Interviewer: The starting design is an antibody Fv against the NfeD-like C-terminal domain-containing protein of a Deltaproteobacteria bacterium.

Target: MAIFESLANSLKVLAVGDRVKVTLRPEIGRFPNPMEGQITQKDDSGSFSLKTEHGIIRVSAGDILSITRLTVA

Starting Fv: VH: QVQLVQSGAEVQKPGASVKVSCKASGYTFTLGQMNWVRQATGQGLEWMGWMFIMDGDTGYAQKFQGRVTLTRNTSISTAYMELTSLRSEDTAVYYCATDPPDSDSSGNILYYWGQGTLVTVSS VL: DIQLTQSPSSLSASVGDSVTITCRASQGIYGFLAWYQQRPGKVPEVLIYAASTLASGVPSRFSGSGSGTDFTLTISSLQPEDVATYYCQKTYGIPPTFGQGTRLEIK

The two are predicted to dock like this:
């Protein structure tokens, strides 16, 4: 599916230092949704850490509906 | 084993400055953040500020803005907190605390704490 | 700034009791709340984060609940070693402020 490949491709090309906007599945209620932050760590599972105004937040790939690289603010 | 080891107790006069160190081990220092919290005797916990270690970006509590400066030396995995223009009400135990980047926790959680550094301000 | 108010400020209870401490935020903070225990003469230690997640090594008699503005910490069989001051902390936004603390004693 083009949508699934688009998300998978986005996760693969994102790098430490990129600023992103992450939209999570609605049932993930423990975080602000959407969130904005800078990627500080990425692992092979597709999970990553974001530096946000709330501190560093660990995001699982399985919780993500969409993710978009942001331009430098 | 994550460990934060702080510098020893300080006695200072009003108007002086103090710089407390916090040496980190057991995790990748540059990928974490460091928080500073103080506690006067018999009082509650008071957050002072934090630094994201990789780029040195900081945030400070409004009460301390202009008097506190956070720095770090990544080559020795050490964070520093400097407080200037000391007053008697700055007498407190000062803690560093962190949530290492590979934990499952989220937000500004203070998962590991240093042992505390007593700073006494008296004439 | 979002304020946290803990209730009660102190309490005294017997070994085996179930006790509840509440923390109220002045604005919604989702589930971004942590609970800390500080035993006399010791450094604070995290008990619970993300409102309800038990930190590693913390006994299962501790539990947390809530979201938005109203949060609780429950100790469901008080033990002598639970004598401490308990703090909530919002981990949503800057500053990540603490509640004023709740002192728990054994009578």
């Amino acid at each position: 599916m083009a949508i699934f490949e688009s998300l998978a491709n986005s996760l693969k090309v994102l790098a430490v230092g990129d600023r992103v906007k992450v939209t999570l599945r609605p049932e993930i209620g423990r975080f602000p949704n959407p969130m904005e932050g800078q990627i500080t760590q990425k692992d092979d599972s597709g999970s990553f850490s974001l530096k946000t105004e709330h501190g560093i937040i660990r995001v699982s790939a399985g919780d993500i509906l969409s993710i978009t690289r942001l331009t430098v603010a | 084993q994550v460990q934060l080891v702080q510098s020893g107790a300080e006695v200072q006069k009003p108007g002086a400055s103090v710089k407390v160190s916090c040496k980190a081990s057991g995790y990748t220092f540059t990928l974490g953040q460091m928080n500073w919290v103080r506690q006067a005797t018999g009082q509650g916990l008071e957050w002072m500020g934090w630094m994201f270690i990789m780029d040195g970006d900081t945030g400070y509590a409004q009460k301390f803005q202009g008097r506190v400066t956070l720095t770090r030396n990544t080559s020795i995995s050490t964070a520093y907190m400097e407080l200037t223009s000391l007053r008697s009400e700055d007498t407190a135990v000062y803690y560093c605390a962190t949530d290492p980047p590979d934990s499952d926790s989220s937000g500004n959680i203070l998962y590991y704490w240093g042992q505390g550094t007593l700073v006494t301000v008296s004439s | 700034d979002i304020q946290l108010t803990q209730s009660p400020s102190s309490l005294s209870a017997s070994v085996g009791d179930s006790v509840t401490i509440t923390c109220r935020a002045s604005q919604g903070i989702y589930g971004f709340l942590a609970w800390y225990q500080q035993r006399p003469g010791k450094v604070p230690e995290v008990l619970i984060y993300a409102a309800s997640t038990l930190a590693s090594g913390v006994p299962s008699r501790f539990s947390g609940s809530g979201s938005g503005t109203d949060f609780t910490l429950t100790i469901s069989s008080l033990q002598p070693e639970d004598v401490a001051t308990y703090y909530c902390q919002k981990t949503y936004g800057i500053p990540p402020t603490f509640g004023q603390g709740t002192r728990l004693e054994i009578k």

How does it sit?

Designer: Numbering sequentially along each chain, VH Leu31 rests on target Gln41, VH Phe52 lies against Thr40, Lys51 and Ile56, and VH Asp55 and Asp57 form salt bridges with Lys51. CDR-H3 hydrogen-bonds to the target's backbone, while VL aromatics cover its loop residues Phe31, Pro32 and His54. All structures and outcomes here are computed, not measured, with each effect judged by comparing predicted interfaces.

Interviewer: Take VH N108D with VL Y92R. Asn108 hydrogen-bonds to the backbone of target His54, and Tyr92 lies against that histidine.

Designer: The variant scores below the parent sequence, meaning the best design so far, and has no reliable pose. Aspartate cannot donate a hydrogen bond as asparagine does, and arginine lacks the ring, so either could be responsible.

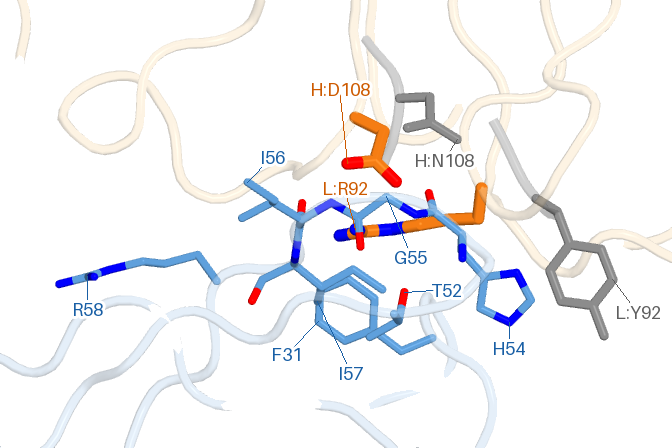
VL Y92R and VH N108D overlaid on the earlier pose near target His54 and Ile56, with old side chains gray, new ones orange and target residues blue. These views use one predicted model apiece and draw its polar contacts as dashes; only those that persist from model to model count as bonds in the text.

Interviewer: What about VH W50E with VL Y30V? Trp50 has no consistent contact, and Tyr30 touches target Pro32.

Designer: This pair also scores below the parent, with its placement uncertain. Removing aromatic bulk may cost packing against the target or within the Fv.

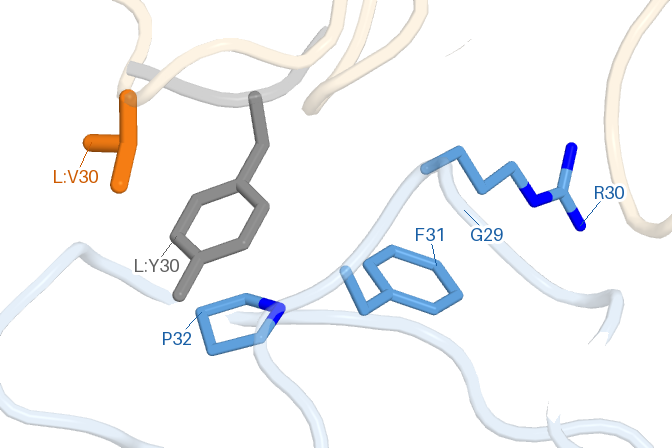
VL Y30V near target Arg30, Phe31 and Pro32.

Interviewer: And VL G31F with G93D? Gly31 grazes target Arg30, and Gly93's backbone hydrogen-bonds to His54.

Designer: It falls below the parent, and no convincing pose emerges. The glycines may allow a close approach or backbone shape that larger residues disturb.

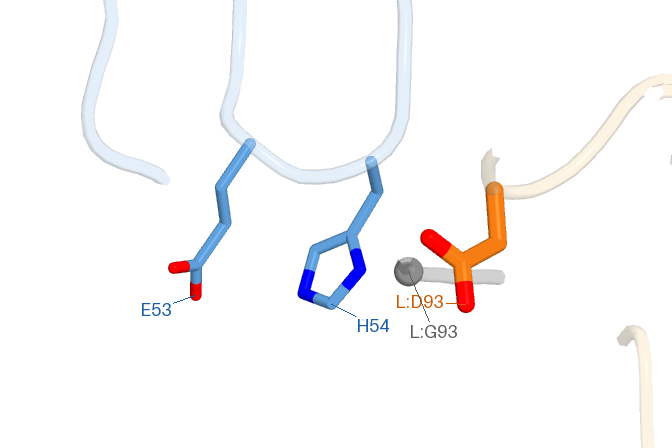
VL G93D beside target Glu53 and His54.

Interviewer: VH Pro101 only brushes target Gln41, Ser49 and Arg58. What does P101T do?

Designer: It scores about level with the parent and is not kept. Threonine hydrogen-bonds to Gln41 and meets Ile56, but those gains may be offset by losing proline's rigidity.

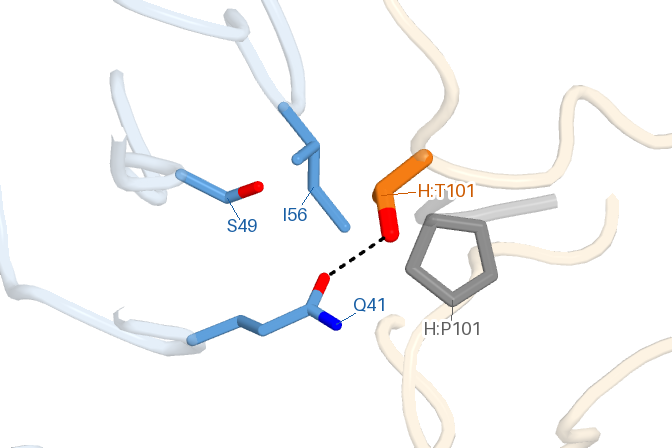
VH P101T with target Gln41, Ser49 and Ile56.

Interviewer: How about VH M54L with VL A50P? Met54 skims target Thr40, and Ala50 has no regular partner.

Designer: This scores above the parent and replaces it. Leu54 settles on Thr40, and Pro50 just reaches Arg30. VH Gln33 gains a hydrogen bond to Ile56's backbone, and VH Asn108 leans on His54, though VL Tyr30 and Phe32 lose some packing. The Fv seems to reseat itself, but neither substitution can be credited alone.

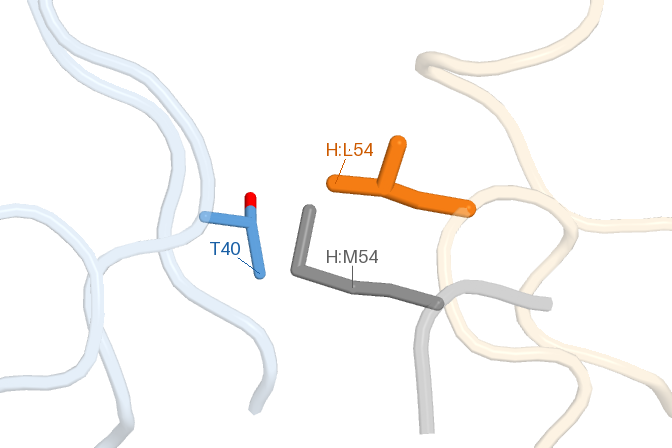
VH M54L beside target Thr40.

Interviewer: What of VH L31K, where leucine rests on target Gln41?

Designer: That comes in below the parent. Lysine still lies against Gln41, but VH Ser106 loses contact with Ile57. A flexible, charged side chain probably seats less well here than leucine.

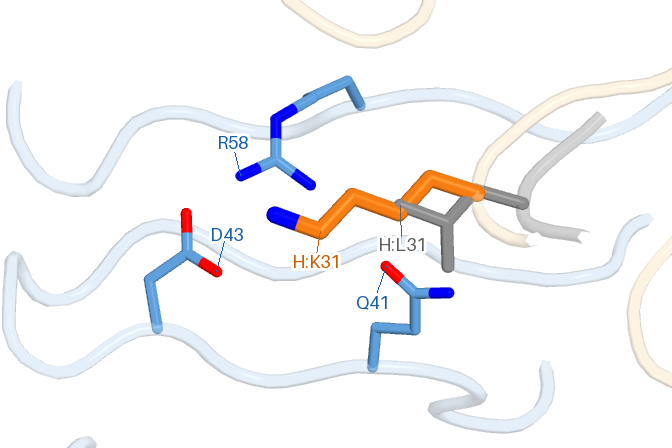
VH L31K with target Gln41, Asp43 and Arg58.

Interviewer: Consider VH G107D with VL Y92T. Gly107 pairs backbone to backbone with target Ile56, and Tyr92 now covers Pro32 and His54.

Designer: The variant scores far below the parent, without a dependable pose. Aspartate may crowd the backbone pairing, while threonine offers much less surface than tyrosine.

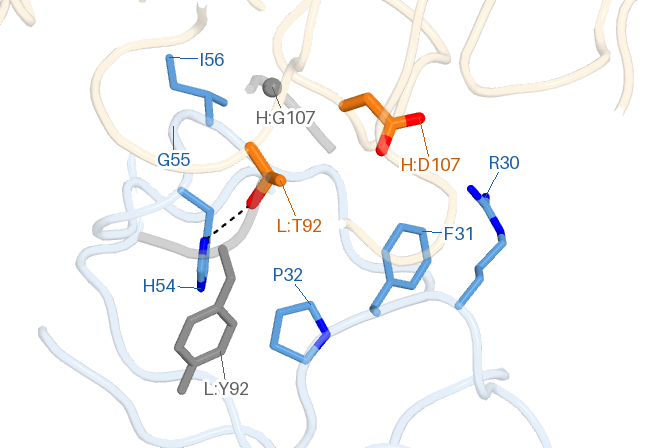
VH G107D and VL Y92T near target Pro32, His54 and Ile56.

Interviewer: Suppose VH L31F, F52W and D104R join VL Y92I. Leu31 meets target Gln41, and Phe52 meets Lys51, Gly55 and Ile56. Asp104 touches Arg30 with a backbone hydrogen bond, and Tyr92 covers Pro32 and His54.

Designer: Together they land far below the parent, and the pose is unresolved. Arginine beside target Arg30 could be repelled, and larger rings may not fit, but the causes cannot be separated.

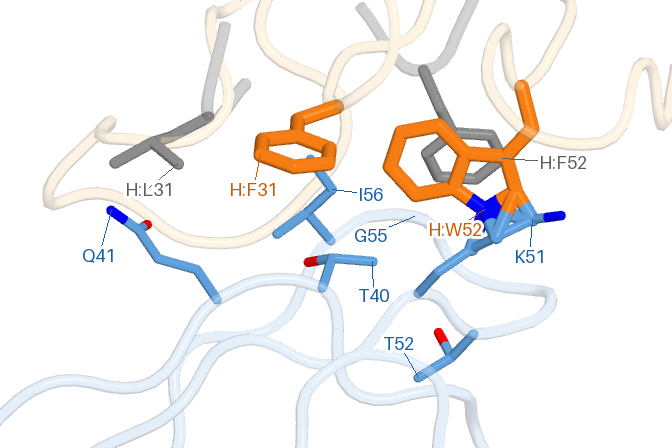
VH F52W and L31F near target Gln41, Lys51 and Ile56.

Interviewer: And VH L31K, W50Y and D104E with VL Y92M? Trp50 now lies on target His54 and Gly55, and the others sit as just described.

Designer: Again the score is far below the parent's, with no trustworthy pose. L31K already hurts alone, and changing both aromatics around His54 may compound that.

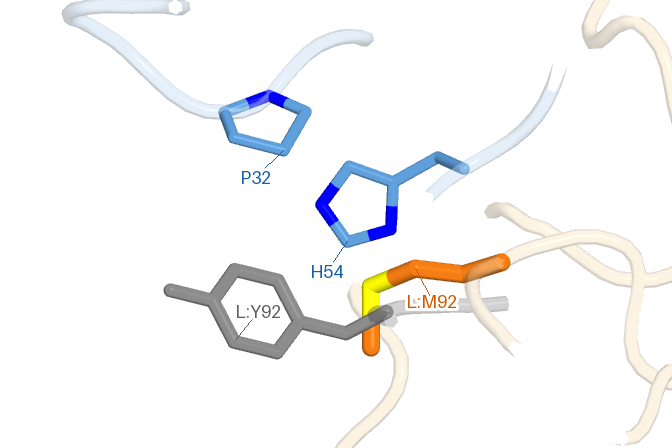
VL Y92M beside target Pro32 and His54.

Interviewer: What about VL Y92F with G93Y, replacing the ring on target Pro32 and His54 and the glycine bonded to His54?

Designer: It scores far below the parent and cannot be placed with confidence. Keeping a ring at 92 is not enough here. The missing hydroxyl or the bulk at 93 could be the problem.

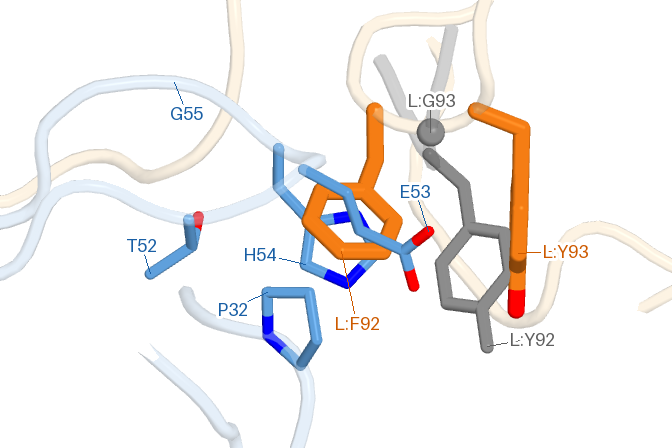
VL Y92F and G93Y overlaid on the earlier pose near target Pro32, Glu53 and His54.

Interviewer: VH Ser103 makes no lasting contact. How does S103E fare?

Designer: Its score roughly matches the parent's, so the parent stays. Glutamate only grazes target Arg58 and Ser60, probably too loosely for its charge to help. VH Leu54 and Ser106 lose their packing on Thr40 and Ile57.

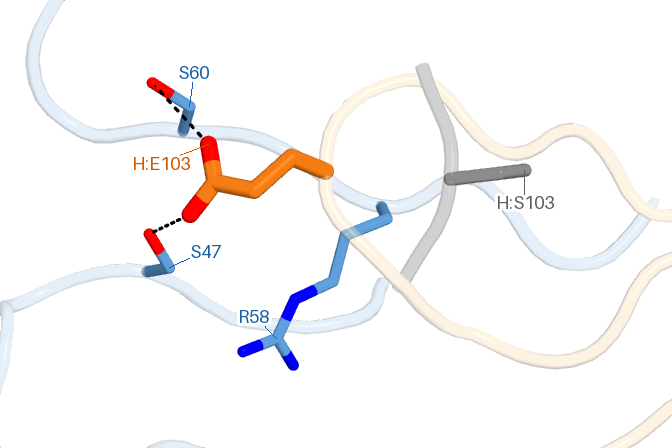
VH S103E near target Ser47, Arg58 and Ser60, with the old binder overlaid on the new pose.

Interviewer: Now combine VH S103E with VL Y49R, T91V and I94K. Ser103 and framework Tyr49 have no stable contacts, Thr91 brushes target His54, and Ile94 lies on Glu53.

Designer: This scores above the parent, and all four carry forward. Glu103 skims Arg58, and the new VL residues hold no steady contact. The gains appear elsewhere: VH Asp104 forms a salt bridge with Arg30, while VL Tyr92 hydrogen-bonds to Arg30's backbone and reaches Phe31. VH Leu54, Ser106 and Asn108 give up some packing. Since S103E alone was neutral, the VL substitutions probably contribute indirectly.

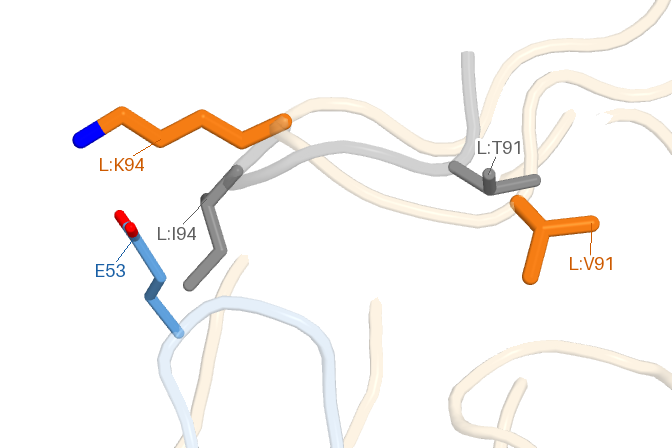
VL I94K and T91V with target Glu53.

Interviewer: What happens with VH L31K plus D102S? Leu31 still meets target Gln41, and Asp102 has no fixed partner.

Designer: The result is below the parent. Lys31 only brushes Gln41 and Ile56, and Ser102 grazes Arg58. CDR-H3 makes some new contacts, but the Asp104 salt bridge and VL Tyr92's hydrogen bond to Arg30 disappear. Lysine is the likelier culprit, given its result alone.

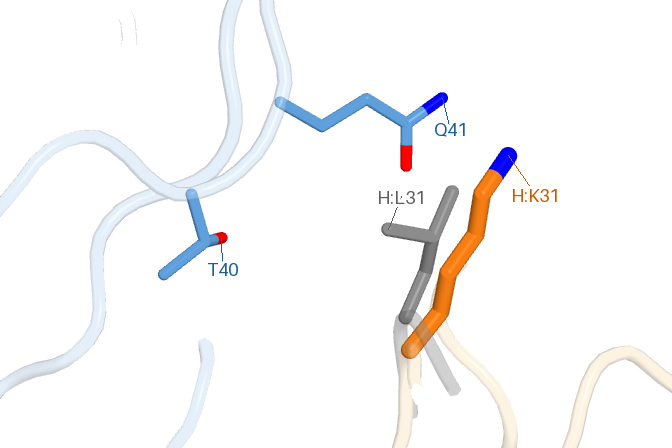
VH L31K beside target Thr40 and Gln41.

Interviewer: Take VH L31F, G107L and N108K with VL V91L. Leu31 touches target Gln41, Gly107 and Asn108 hydrogen-bond to the backbone at Ile56 and His54, and Val91 has no consistent contact.

Designer: That variant scores below the parent. Phe31 stays on Gln41, Leu107 meets His54 and Ile57, Lys108 meets Ile56, and Leu91 skims His54. The hydrogen bonds at 107 and 108 are gone, as are the Arg30 salt bridge and VL Tyr92's hold on Arg30 and Phe31. Side-chain packing seems a poor substitute for that backbone pairing.

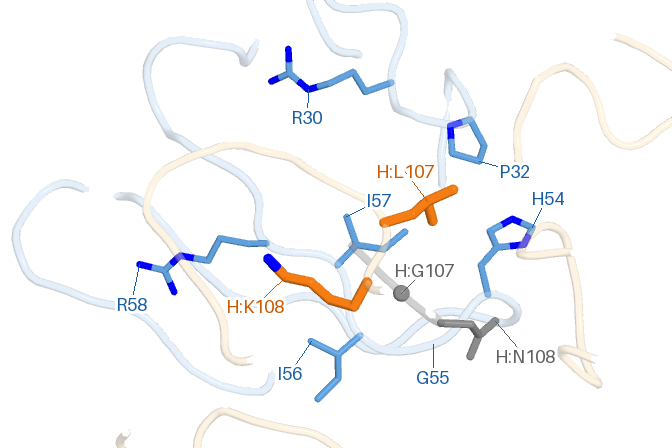
VH G107L and N108K near target His54, Ile56 and Ile57.

Interviewer: And VH D99N with D102S? Neither aspartate steadily touches the target.

Designer: The pair scores above the parent and is adopted. Asn99 still has no partner, and Ser102 barely reaches Arg58, so contacts do not explain it. Removing negative charges might help CDR-H3 hold its shape.

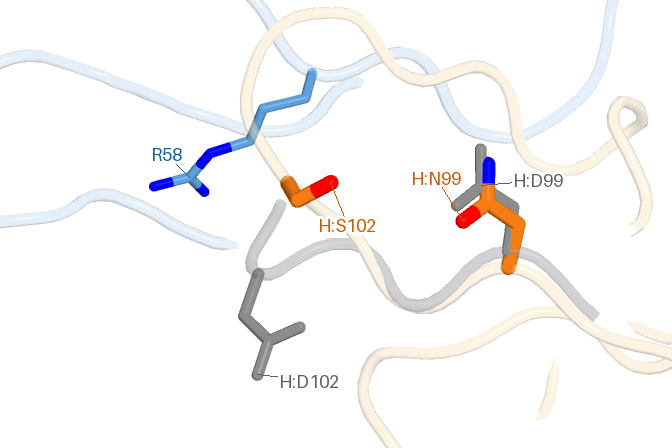
VH D102S and D99N with target Arg58.

Interviewer: What about VH L54P with VL Y92F? Leu54 grazes target Thr40. Tyr92 hydrogen-bonds to Arg30's backbone and nestles among Arg30, Phe31, Pro32, His54 and Ile57.

Designer: It drops far below the parent. Pro54 has no steady contact, and Phe92 retains only Pro32 and His54. VH Phe52 shifts from Gly55 toward Thr40 and VH Pro101 meets Ile56, while the Arg30 salt bridge and VH Ser105's backbone bond to Arg58 are lost. Tyrosine's hydroxyl may anchor its ring, though proline could also distort CDR-H2.

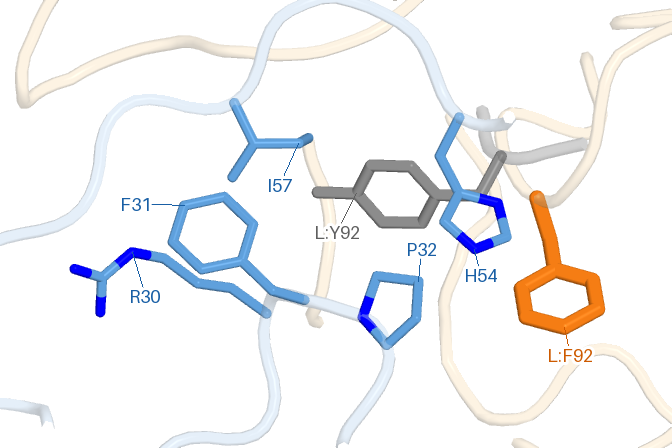
VL Y92F among target Arg30, Phe31, Pro32, His54 and Ile57.

Interviewer: Consider VH F52V, S105H and S106H with VL Y92T. Phe52 covers target Lys51, Gly55 and Ile56, Ser105 pairs with Arg58's backbone, Ser106 brushes Ile56, and Tyr92 sits as before.

Designer: This too scores far below the parent. His105 keeps the backbone bond, His106 reaches Phe31, His54 and Ile57, and VH Leu54 regains Thr40. But Val52 loses Gly55, and Thr92 keeps only Pro32 and His54. The added packing apparently cannot replace the two aromatics.

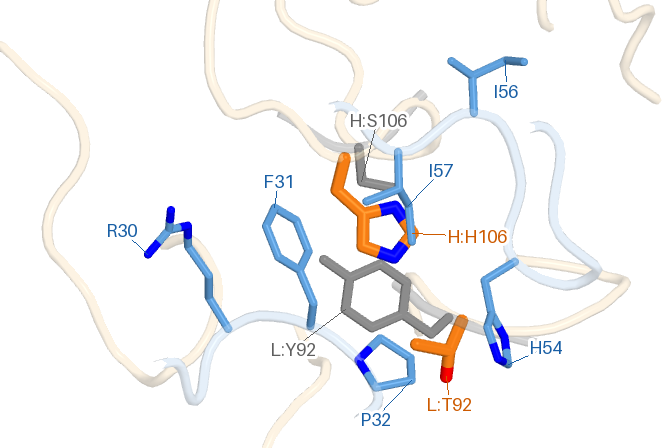
VL Y92T and VH S106H near target Phe31, Pro32, His54 and Ile57.

Interviewer: VL Arg49 has no regular target contact. What does R49Y, restoring the original residue, do?

Designer: It scores above the parent and is kept. Tyr49 makes no steady contact either, so the effect is presumably indirect. VH Trp50, Pro101 and Ser106 gain packing on Glu53, Ile56 and Ile57 respectively. VH Gln33's packing on Ile56, Ser105's backbone bond and the Arg30 salt bridge go, suggesting that the bridge is dispensable.

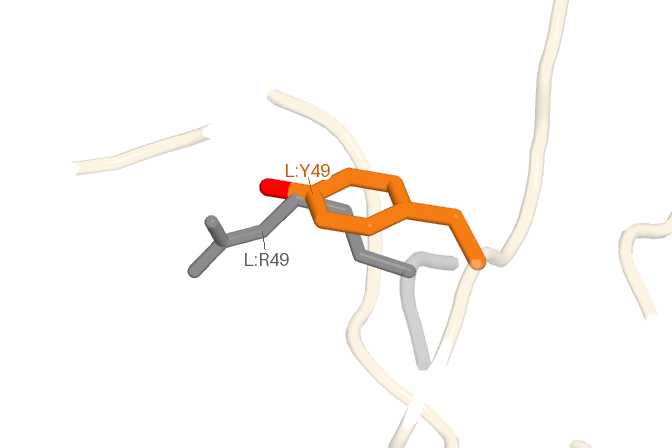
VL R49Y, with no target residue close enough to draw.

Interviewer: Which design is best overall?

Designer: That last variant, which scores far above the start and has a confidently predicted interface. It carries VH M54L, D99N, D102S and S103E, and VL A50P, T91V and I94K.

Final Fv: VH: QVQLVQSGAEVQKPGASVKVSCKASGYTFTLGQMNWVRQATGQGLEWMGWMFILDGDTGYAQKFQGRVTLTRNTSISTAYMELTSLRSEDTAVYYCATNPPSEDSSGNILYYWGQGTLVTVSS VL: DIQLTQSPSSLSASVGDSVTITCRASQGIYGFLAWYQQRPGKVPEVLIYPASTLASGVPSRFSGSGSGTDFTLTISSLQPEDVATYYCQKVYGKPPTFGQGTRLEIK

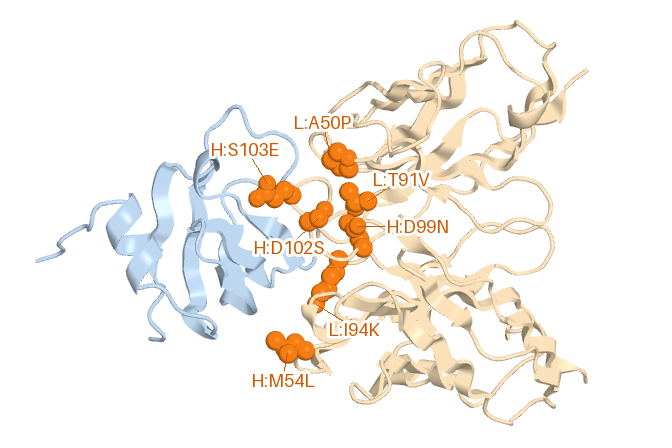
The final complex, with the target pale blue, the binder pale orange and side chains that differ from the start as orange spheres.

Interviewer: So what does this target want from a binder?

Designer: The predictions favor hydrogen bonds to its backbone from His54 to Arg58, supplied by VH Gln33 and by small or polar CDR-H3 residues: Ser106, Gly107 and Asn108. Around target Lys51, they favor VH Asp55 and Asp57 for charge pairing, with aromatic Trp50 and Phe52 covering the neighboring loop. Against target Gln41, they prefer VH Leu31 to lysine.

On VL, they favor Tyr92, whose ring meets target Phe31, Pro32 and His54 and whose hydroxyl can reach Arg30's backbone. Every variant replacing it scores lower, though always alongside other substitutions. Gly93 hydrogen-bonds to His54, Phe32 covers Phe31 and Pro32, and Pro50 and Ala51 rest on Arg30.

The predictions argue against shrinking the central aromatics or adding bulk or charge at VH Gly107 and VL Gly93. They favor keeping that core and adjusting the residues around it, where the improvements arise, often without a new direct contact.